Interviewer: The target is Immunity protein 10 from Deinococcus, possibly just one domain of it: MSVRFVANALAVEDLPDVNTFLIALADNAEEPTHVLELQKALEVDEDDPDSDTYCLVLDGAATHYGGVRTCLLSGHSLVLRLDDEAAGALGIDSFEIELDLAEEERAVLRSGLARLFWGDRLEPGELVLA

The starting minibinder is: MKITKRKFYEIAEEVLKGKPGTSTYLLYAYGIIKSYYDKGIKPTREELLEKVKKDIKEIKERLGINARSSAEELVEVLEKVQEQ

Computed backbone of the complex, before any changes:
Amino acid sequence: MSVRFVANALAVEDLPDVNTFLIALADNAEEPTHVLELQKALEVDEDDPDSDTYCLVLDGAATHYGGVRTCLLSGHSLVLRLDDEAAGALGIDSFEIELDLAEEERAVLRSGLARLFWGDRLEPGELVLA
Amino acid sequence: MKITKRKFYEIAEEVLKGKPGTSTYLLYAYGIIKSYYDKGIKPTREELLEKVKKDIKEIKERLGINARSSAEELVEVLEKVQEQ
């Protein structure tokens, strides 16, 4: 099962007061009905064993640490495919997001995704940031 | 009890049960309760509500994406965390 929406709002932010690098995509800035967030600790916290990987957060509460098998960003399309564990936990195989965003915003997203997945164990060809 | 972000989100998912919520707002809520816990202080509901309302305003200004959850719903999460 895929989560599909058109994103017209993007935030890519360092949030040092909560030790988090955030990427957020929403279908509406004022009255969001779908929000995908990717959250990664700015600094590894020894008291949080999950702080060395990113967290997927769907629609404000459903979460899973890690689990992106494939990330394909191309033009106005972002596709995230999940591994079996994440898919089972979230009930979702993939996110298929159309990016109703300006070119500059899409470039910011591209840089944010490169940063988010830096050091992750994606295979060559499984991270495509065009 | 020490609470991690993972445990906090598990409790939040249970409390909200698919109600709309934006997880950045949950991140800041986690920061609130962790701060009280680290100081050994048990806040009142009114204290939590005041801080959550302030966060909602400030996060909207920073991110441009509004909260899906109400302040009351976020406080319900915090109260459940205090029960742990």

Designer: The structures and binding outcomes here are computed, so experiments could tell a different story.

Interviewer: In the binder's first helix, K5 rests against target Y65. In the second, T24 packs on target L22 and hydrogen-bonds to target E37 through both side chain and backbone. Does K5Q/T24V make a better binder?

Designer: Yes, it is predicted to, and it becomes the baseline. Q5 only grazes the target, while V24 keeps the L22 packing and the backbone bond. Valine may suit its leucine neighbor better than threonine does, but either mutation could be responsible.

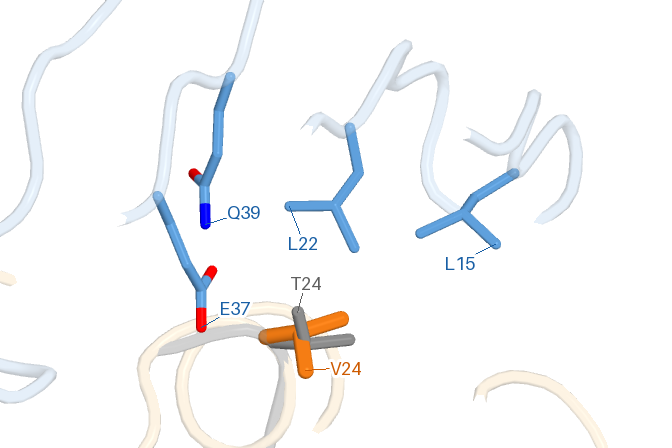
T24V near target L15, L22, E37 and Q39, with the old side chain gray, the new one orange and target residues blue. Throughout, dashed lines are the polar contacts of just the one model drawn; the text goes by what most predictions agree on, which may be fewer bonds.

Interviewer: Y28, in the binder's second helix, hydrogen-bonds to target D17 and packs on D17 and V18. Loop residue G64 brushes target A29. Is Y28F/G64W stronger than the baseline?

Designer: No, weaker in the predictions. F28 keeps the packing and reaches target L15, but has no hydroxyl for D17. W64 adds no real contact. The lost bond may matter, as may putting bulk in a flexible loop.

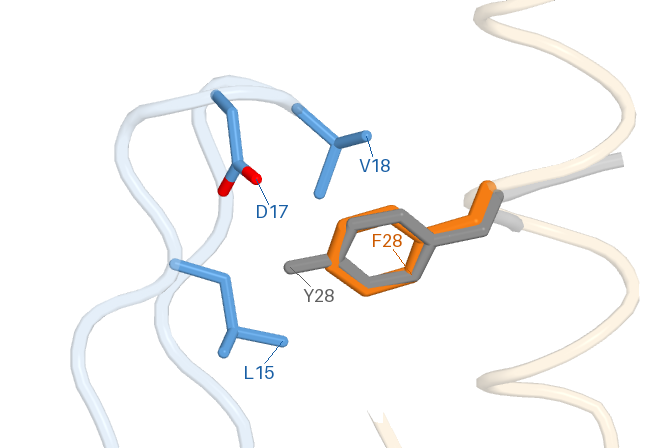
Y28F beside target L15, D17 and V18.

Interviewer: The binder's L63, in its third helix, packs on target A11, E13 and L22, while loop residue I41 has no lasting contact. Does I41K/L63Q push affinity up or down?

Designer: Down, as modelled. K41 makes no steady contact either. Q63 hydrogen-bonds to target E13 but leaves L22. A polar amide probably suits this partly greasy patch poorly, though it isn't tested alone.

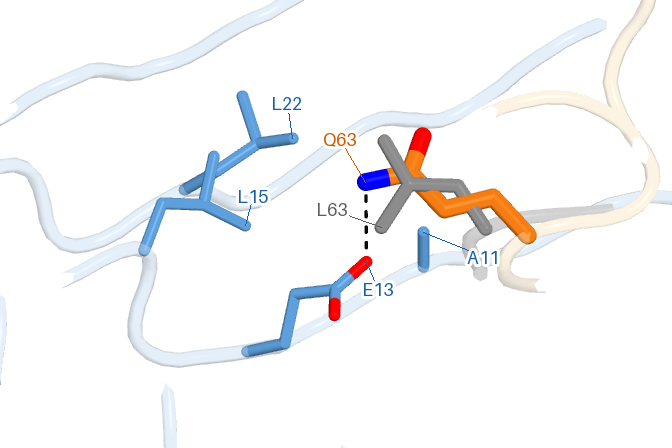
L63Q among target A11, E13, L15 and L22.

Interviewer: Does changing that same leucine with L63I weaken the binder?

Designer: No, predicted binding is about unchanged, and the baseline stays. I63 packs only on target L22, which suggests that a similarly sized hydrophobic side chain can serve without matching every contact.

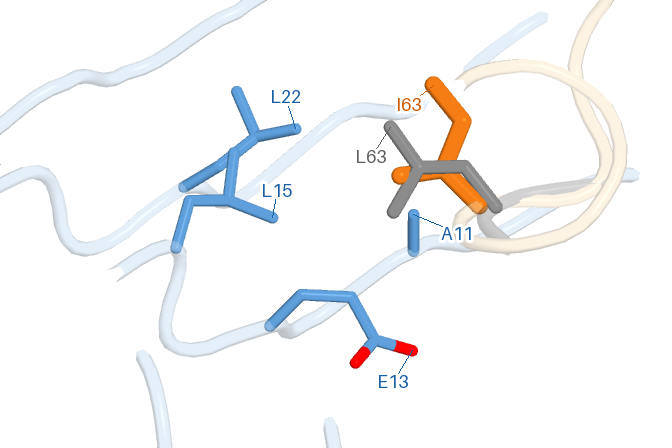
L63I with target A11, E13, L15 and L22.

Interviewer: In the binder's opening loop, K2 forms a salt bridge with target D47, and T4 skims target D47 and P49. True or false: K2A/T4L would outperform the baseline.

Designer: False, it is expected to underperform. Neither new residue holds a contact, and binder R6 loses its salt bridge to target D50 and its hold on Y65. Removing a positive charge beside this acidic loop may loosen the whole end, though T4L could contribute.

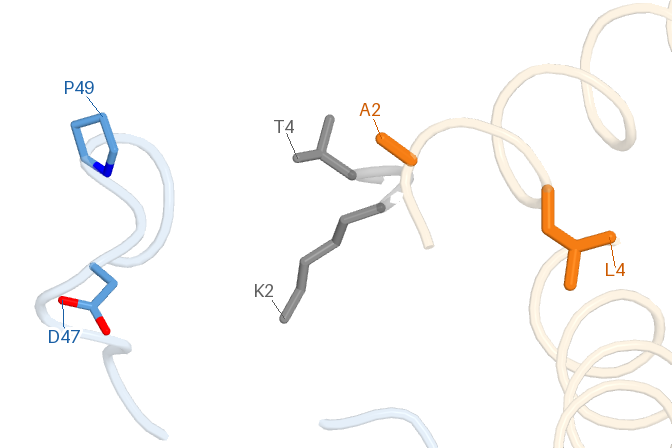
K2A/T4L near target D47 and P49.

Interviewer: S23, in the binder's second helix, hydrogen-bonds to target E37 and Q39 and packs on V57. Does S23G still hold the target as well?

Designer: Yes, and far better by prediction, so it is the new baseline. G23 itself makes only faint contact, but binder K19 gains a backbone bond with target G60, and binder P20 meets target T33. I infer that removing the side chain lets this segment settle more comfortably, outweighing serine's hydrogen bonds.

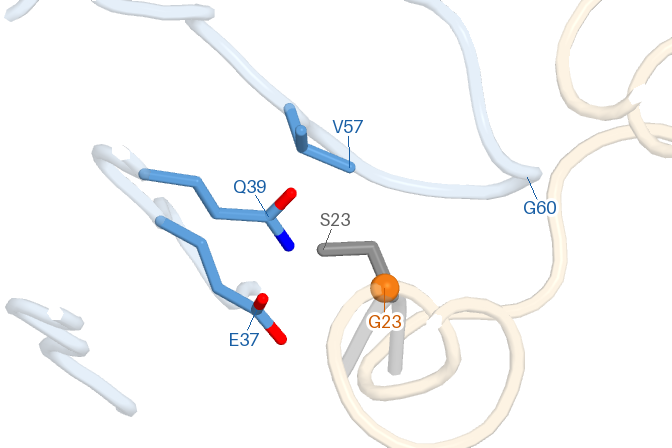
S23G facing target E37, Q39, V57 and G60.

Interviewer: The binder's E13, in the first helix, lies against target A61 and A62. Does E13A improve the binder?

Designer: No, it is computed to be much the same, so it isn't kept. A13 still touches target A61, and the rest of the glutamate seems dispensable.

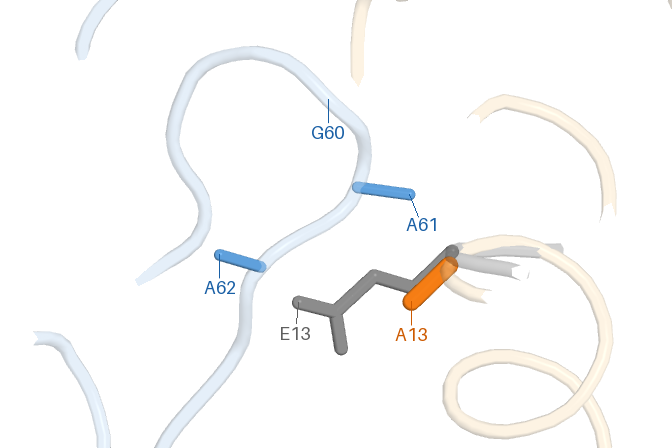
E13A next to target G60, A61 and A62.

Interviewer: A12, in the same helix, just reaches target A61. The binder's V24 packs on target L22 and E37, with a backbone bond to E37. Is A12E/V24G stronger than the baseline?

Designer: No, far weaker in the model, and the binder shifts position. E12 finds no steady partner, and G24 loses the packing, its backbone bonding to target Q39 instead. Valine probably helps seat the helix, although extra negative charge near an acidic target could also hurt.

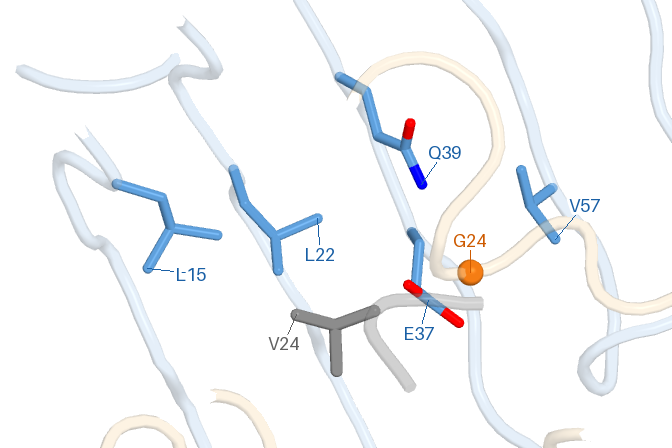
V24G near target L15, L22, E37, Q39 and V57.

Interviewer: In the loop after the binder's third helix, R68 packs on target E31 and P32 and bonds to the P32 backbone, while S69 has no stable contact. Binder E13 still lies on target A61 and A62. Does E13A/R68L/S69F move affinity up or down?

Designer: Up, in the predictions, and this becomes the baseline. A13 hardly touches the target, L68 packs on target P32, and F69 covers target G60. Binder G21 also gains a backbone bond with target D59. Since E13A alone makes little difference, the new hydrophobic contacts are the likelier cause, but I can't separate them.

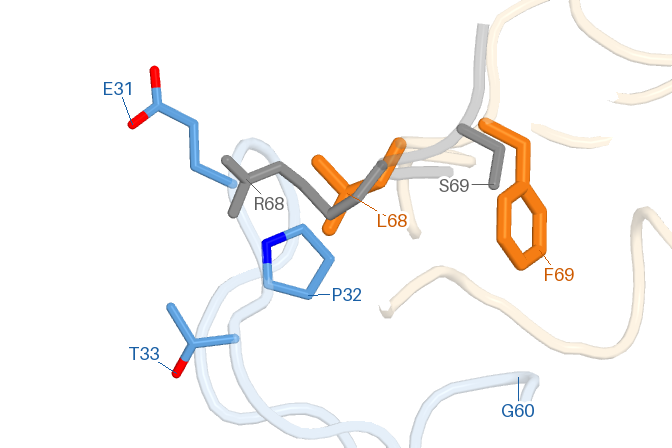
R68L/S69F beside target E31, P32, T33 and G60.

Interviewer: That G21, in the loop before the second helix, bonds backbone to backbone with target D59 and G60. Does G21Y weaken the binder?

Designer: Yes, it is predicted to be much weaker. Y21 packs on target V57, but the backbone bonds disappear and binder F69 leaves target G60. The close fit between these loops probably depends on glycine's small size or flexibility.

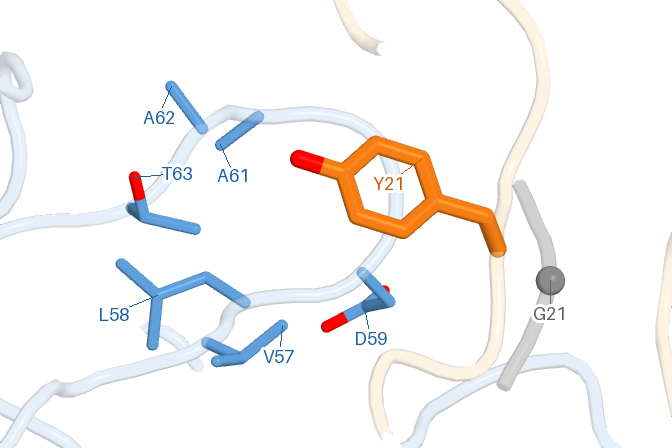
G21Y near target V57, D59, A61 and T63.

Interviewer: Take that glycine again, with binder A13, which grazes target A61, and L68, which sits on target P32. True or false: A13L/G21M/L68E would beat the baseline.

Designer: False, it is expected to fall far short. L13 packs on target A61, M21 on G60, and E68 on E31 and P32. Yet the backbone bonds at 21 and the F69 contact vanish again. Losing glycine is a plausible cause, and E68 also brings a negative charge beside target glutamates.

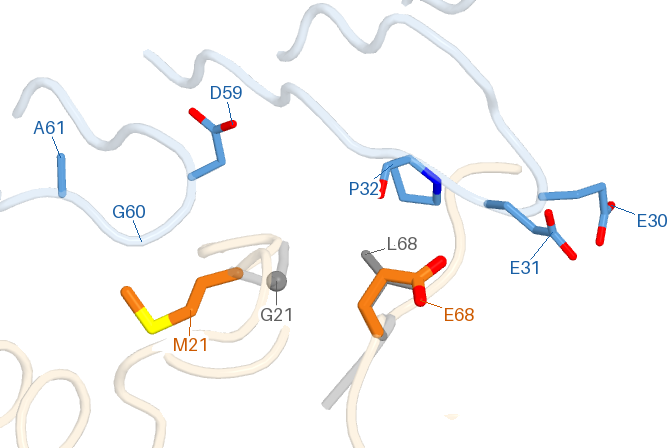
G21M/L68E among target E31, P32, D59 and G60.

Interviewer: In this baseline, the binder's G23 makes a backbone bond to target E37. Does the reversion G23S hold on as well?

Designer: No, far less well, as computed. Serine regains its bonds to target E37 and Q39, but binder V24 loses its backbone bond to E37, and binder Y28 its bond to target D17. Even a small side chain seems to unseat the helix.

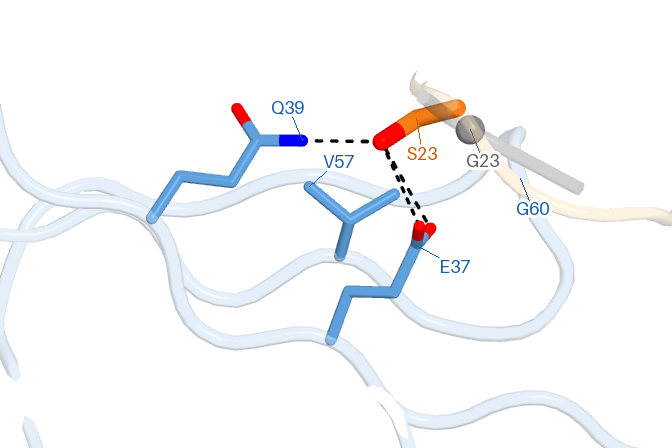
G23S facing target E37, Q39, V57 and G60.

Interviewer: The binder's loop residue N66 bonds to the backbone of target A29 and E30 and packs on E30. Pairing it with that same glycine, does G23Y/N66H make a better binder?

Designer: No, a much worse one by prediction. Y23 keeps the E37 bond and spreads over target V57, G60 and T63, while binder F69 loses target G60. H66 drops the bond to E30. The ring may crowd this spot, though both mutations could hurt.

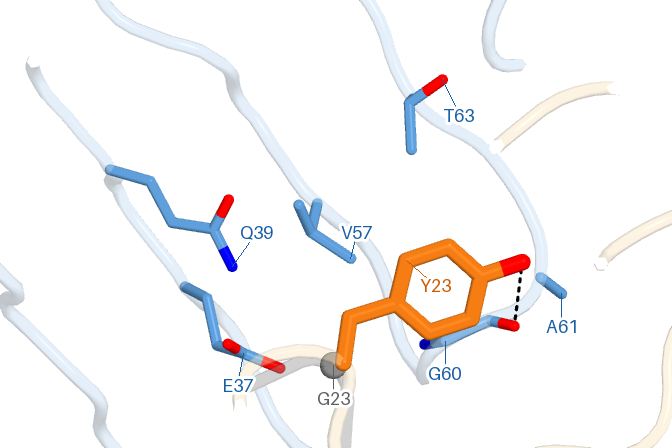
G23Y with target E37, V57, G60 and T63.

Interviewer: K34, in the binder's second helix, is only just in reach of target D45. Binder L63 now packs on target A11 and E13, and G23 bonds to target E37. Is G23H/K34R/L63H stronger than the baseline?

Designer: No, far weaker as modelled. H23 packs on target V57 and A61, R34 forms a salt bridge with D45, and H63 swaps its packing for a hydrogen bond to E13. Binder I65 also comes off target A9 and A26. Either histidine may fit badly, and the salt bridge can't be judged separately.

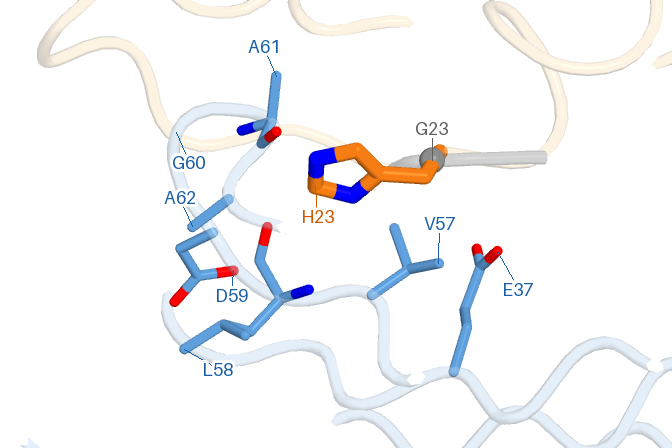
G23H near target E37, V57, G60 and A61.

Interviewer: And L63Y alone, replacing that leucine on target A11 and E13: affinity up or down?

Designer: Sharply down, the predictions say. Y63 packs on target E13 and L15 but leaves A11, and binder R62 loses its contact with L15. The site seems to prefer a compact aliphatic side chain to a large ring.

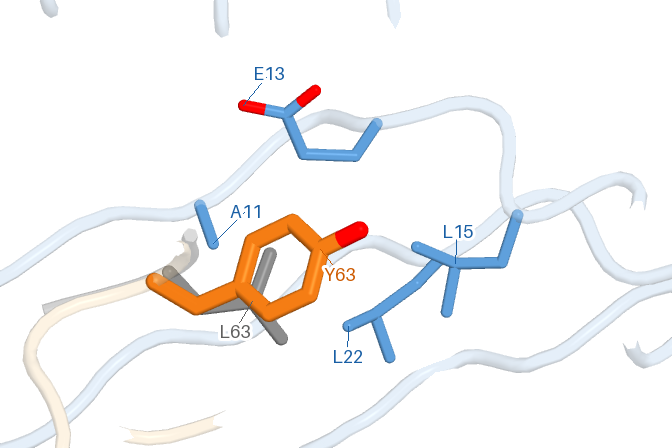
L63Y among target A11, E13, L15 and L22.

Interviewer: The binder's Q5 now hydrogen-bonds to target Y65, and L68 packs on target P32. Does Q5K/L68P weaken binding?

Designer: Yes, predicted binding is weaker. K5 trades the Y65 bond for a salt bridge with target D48, and P68 scarcely meets P32. Binder R6 and G21 both lose their backbone bonds to the target. Proline may distort its loop, but the lysine could share the blame.

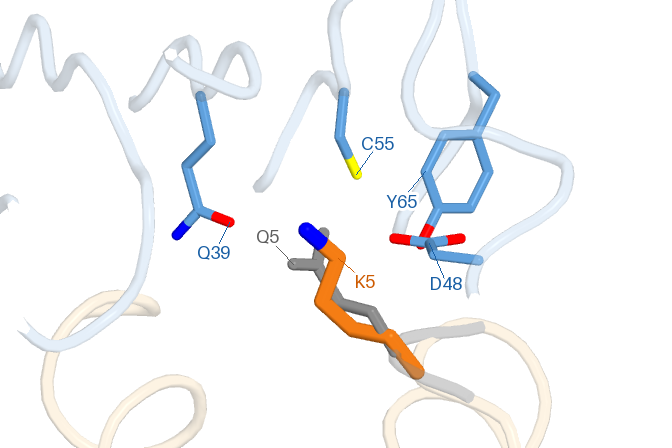
Q5K near target Q39, D48, C55 and Y65.

Interviewer: L26, in the binder's second helix, brushes target G60. Binder G21 pairs with the backbone of target D59 and G60, and Y28 bonds to target D17. True or false: G21S/L26K/Y28F would outperform the baseline.

Designer: False, it is expected to do far worse. S21 keeps the backbone pairing, and both it and K26 add bonds to the target's G60 backbone. However, F28 loses target D17, and binder F69 again leaves G60. Those losses may outweigh the gains, but the contacts don't single out a culprit.

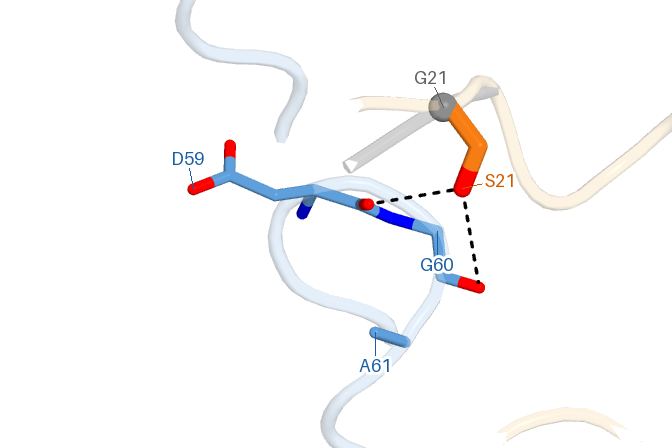
G21S beside target D59, G60 and A61.

Interviewer: Which design comes out best overall?

Designer: The one carrying K5Q/E13A/S23G/T24V/R68L/S69F. It is predicted to bind far better than the start, with a confidently modelled interface: MKITQRKFYEIAAEVLKGKPGTGVYLLYAYGIIKSYYDKGIKPTREELLEKVKKDIKEIKERLGINALFSAEELVEVLEKVQEQ

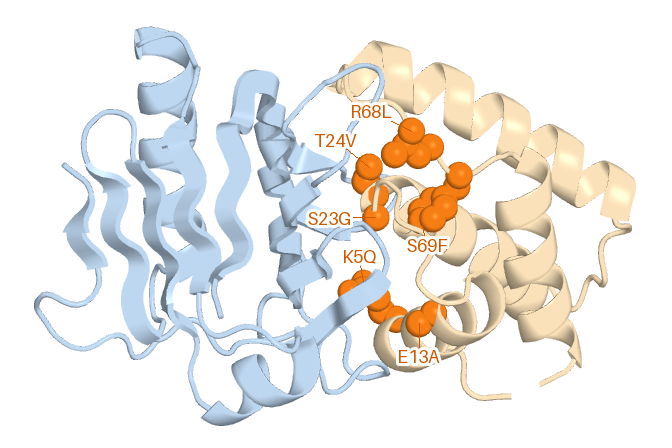
The final complex, with the target pale blue, the binder pale orange and side chains that differ from the start as orange spheres.

Interviewer: What does this target want from a binder?

Designer: The predictions favor a close backbone fit, with glycine at binder position 21 against target D59 and G60, and at 23 against target E37. Around these, they favor hydrophobic side chains: valine at 24 on target L22, leucine or isoleucine at 63 by target A11, E13 and L22, and leucine at 68 with phenylalanine at 69 on target P32 and G60. The evidence for 24, 68 and 69 comes from combined mutations.

The favored design also keeps polar anchors, none tested alone: binder Q5 and R6 on target Y65, R6 on D50, Y28 and R62 on D17, and K60 and N66 on E30. Binder position 13 needs no more than alanine.

The predictions argue against side chains at 21 or 23, rings at 63 and, less firmly, a polar residue at 63, glycine at 24 or the loss of binder K2. An added hydrogen bond or salt bridge is no guarantee of better predicted binding when it disturbs the fit nearby.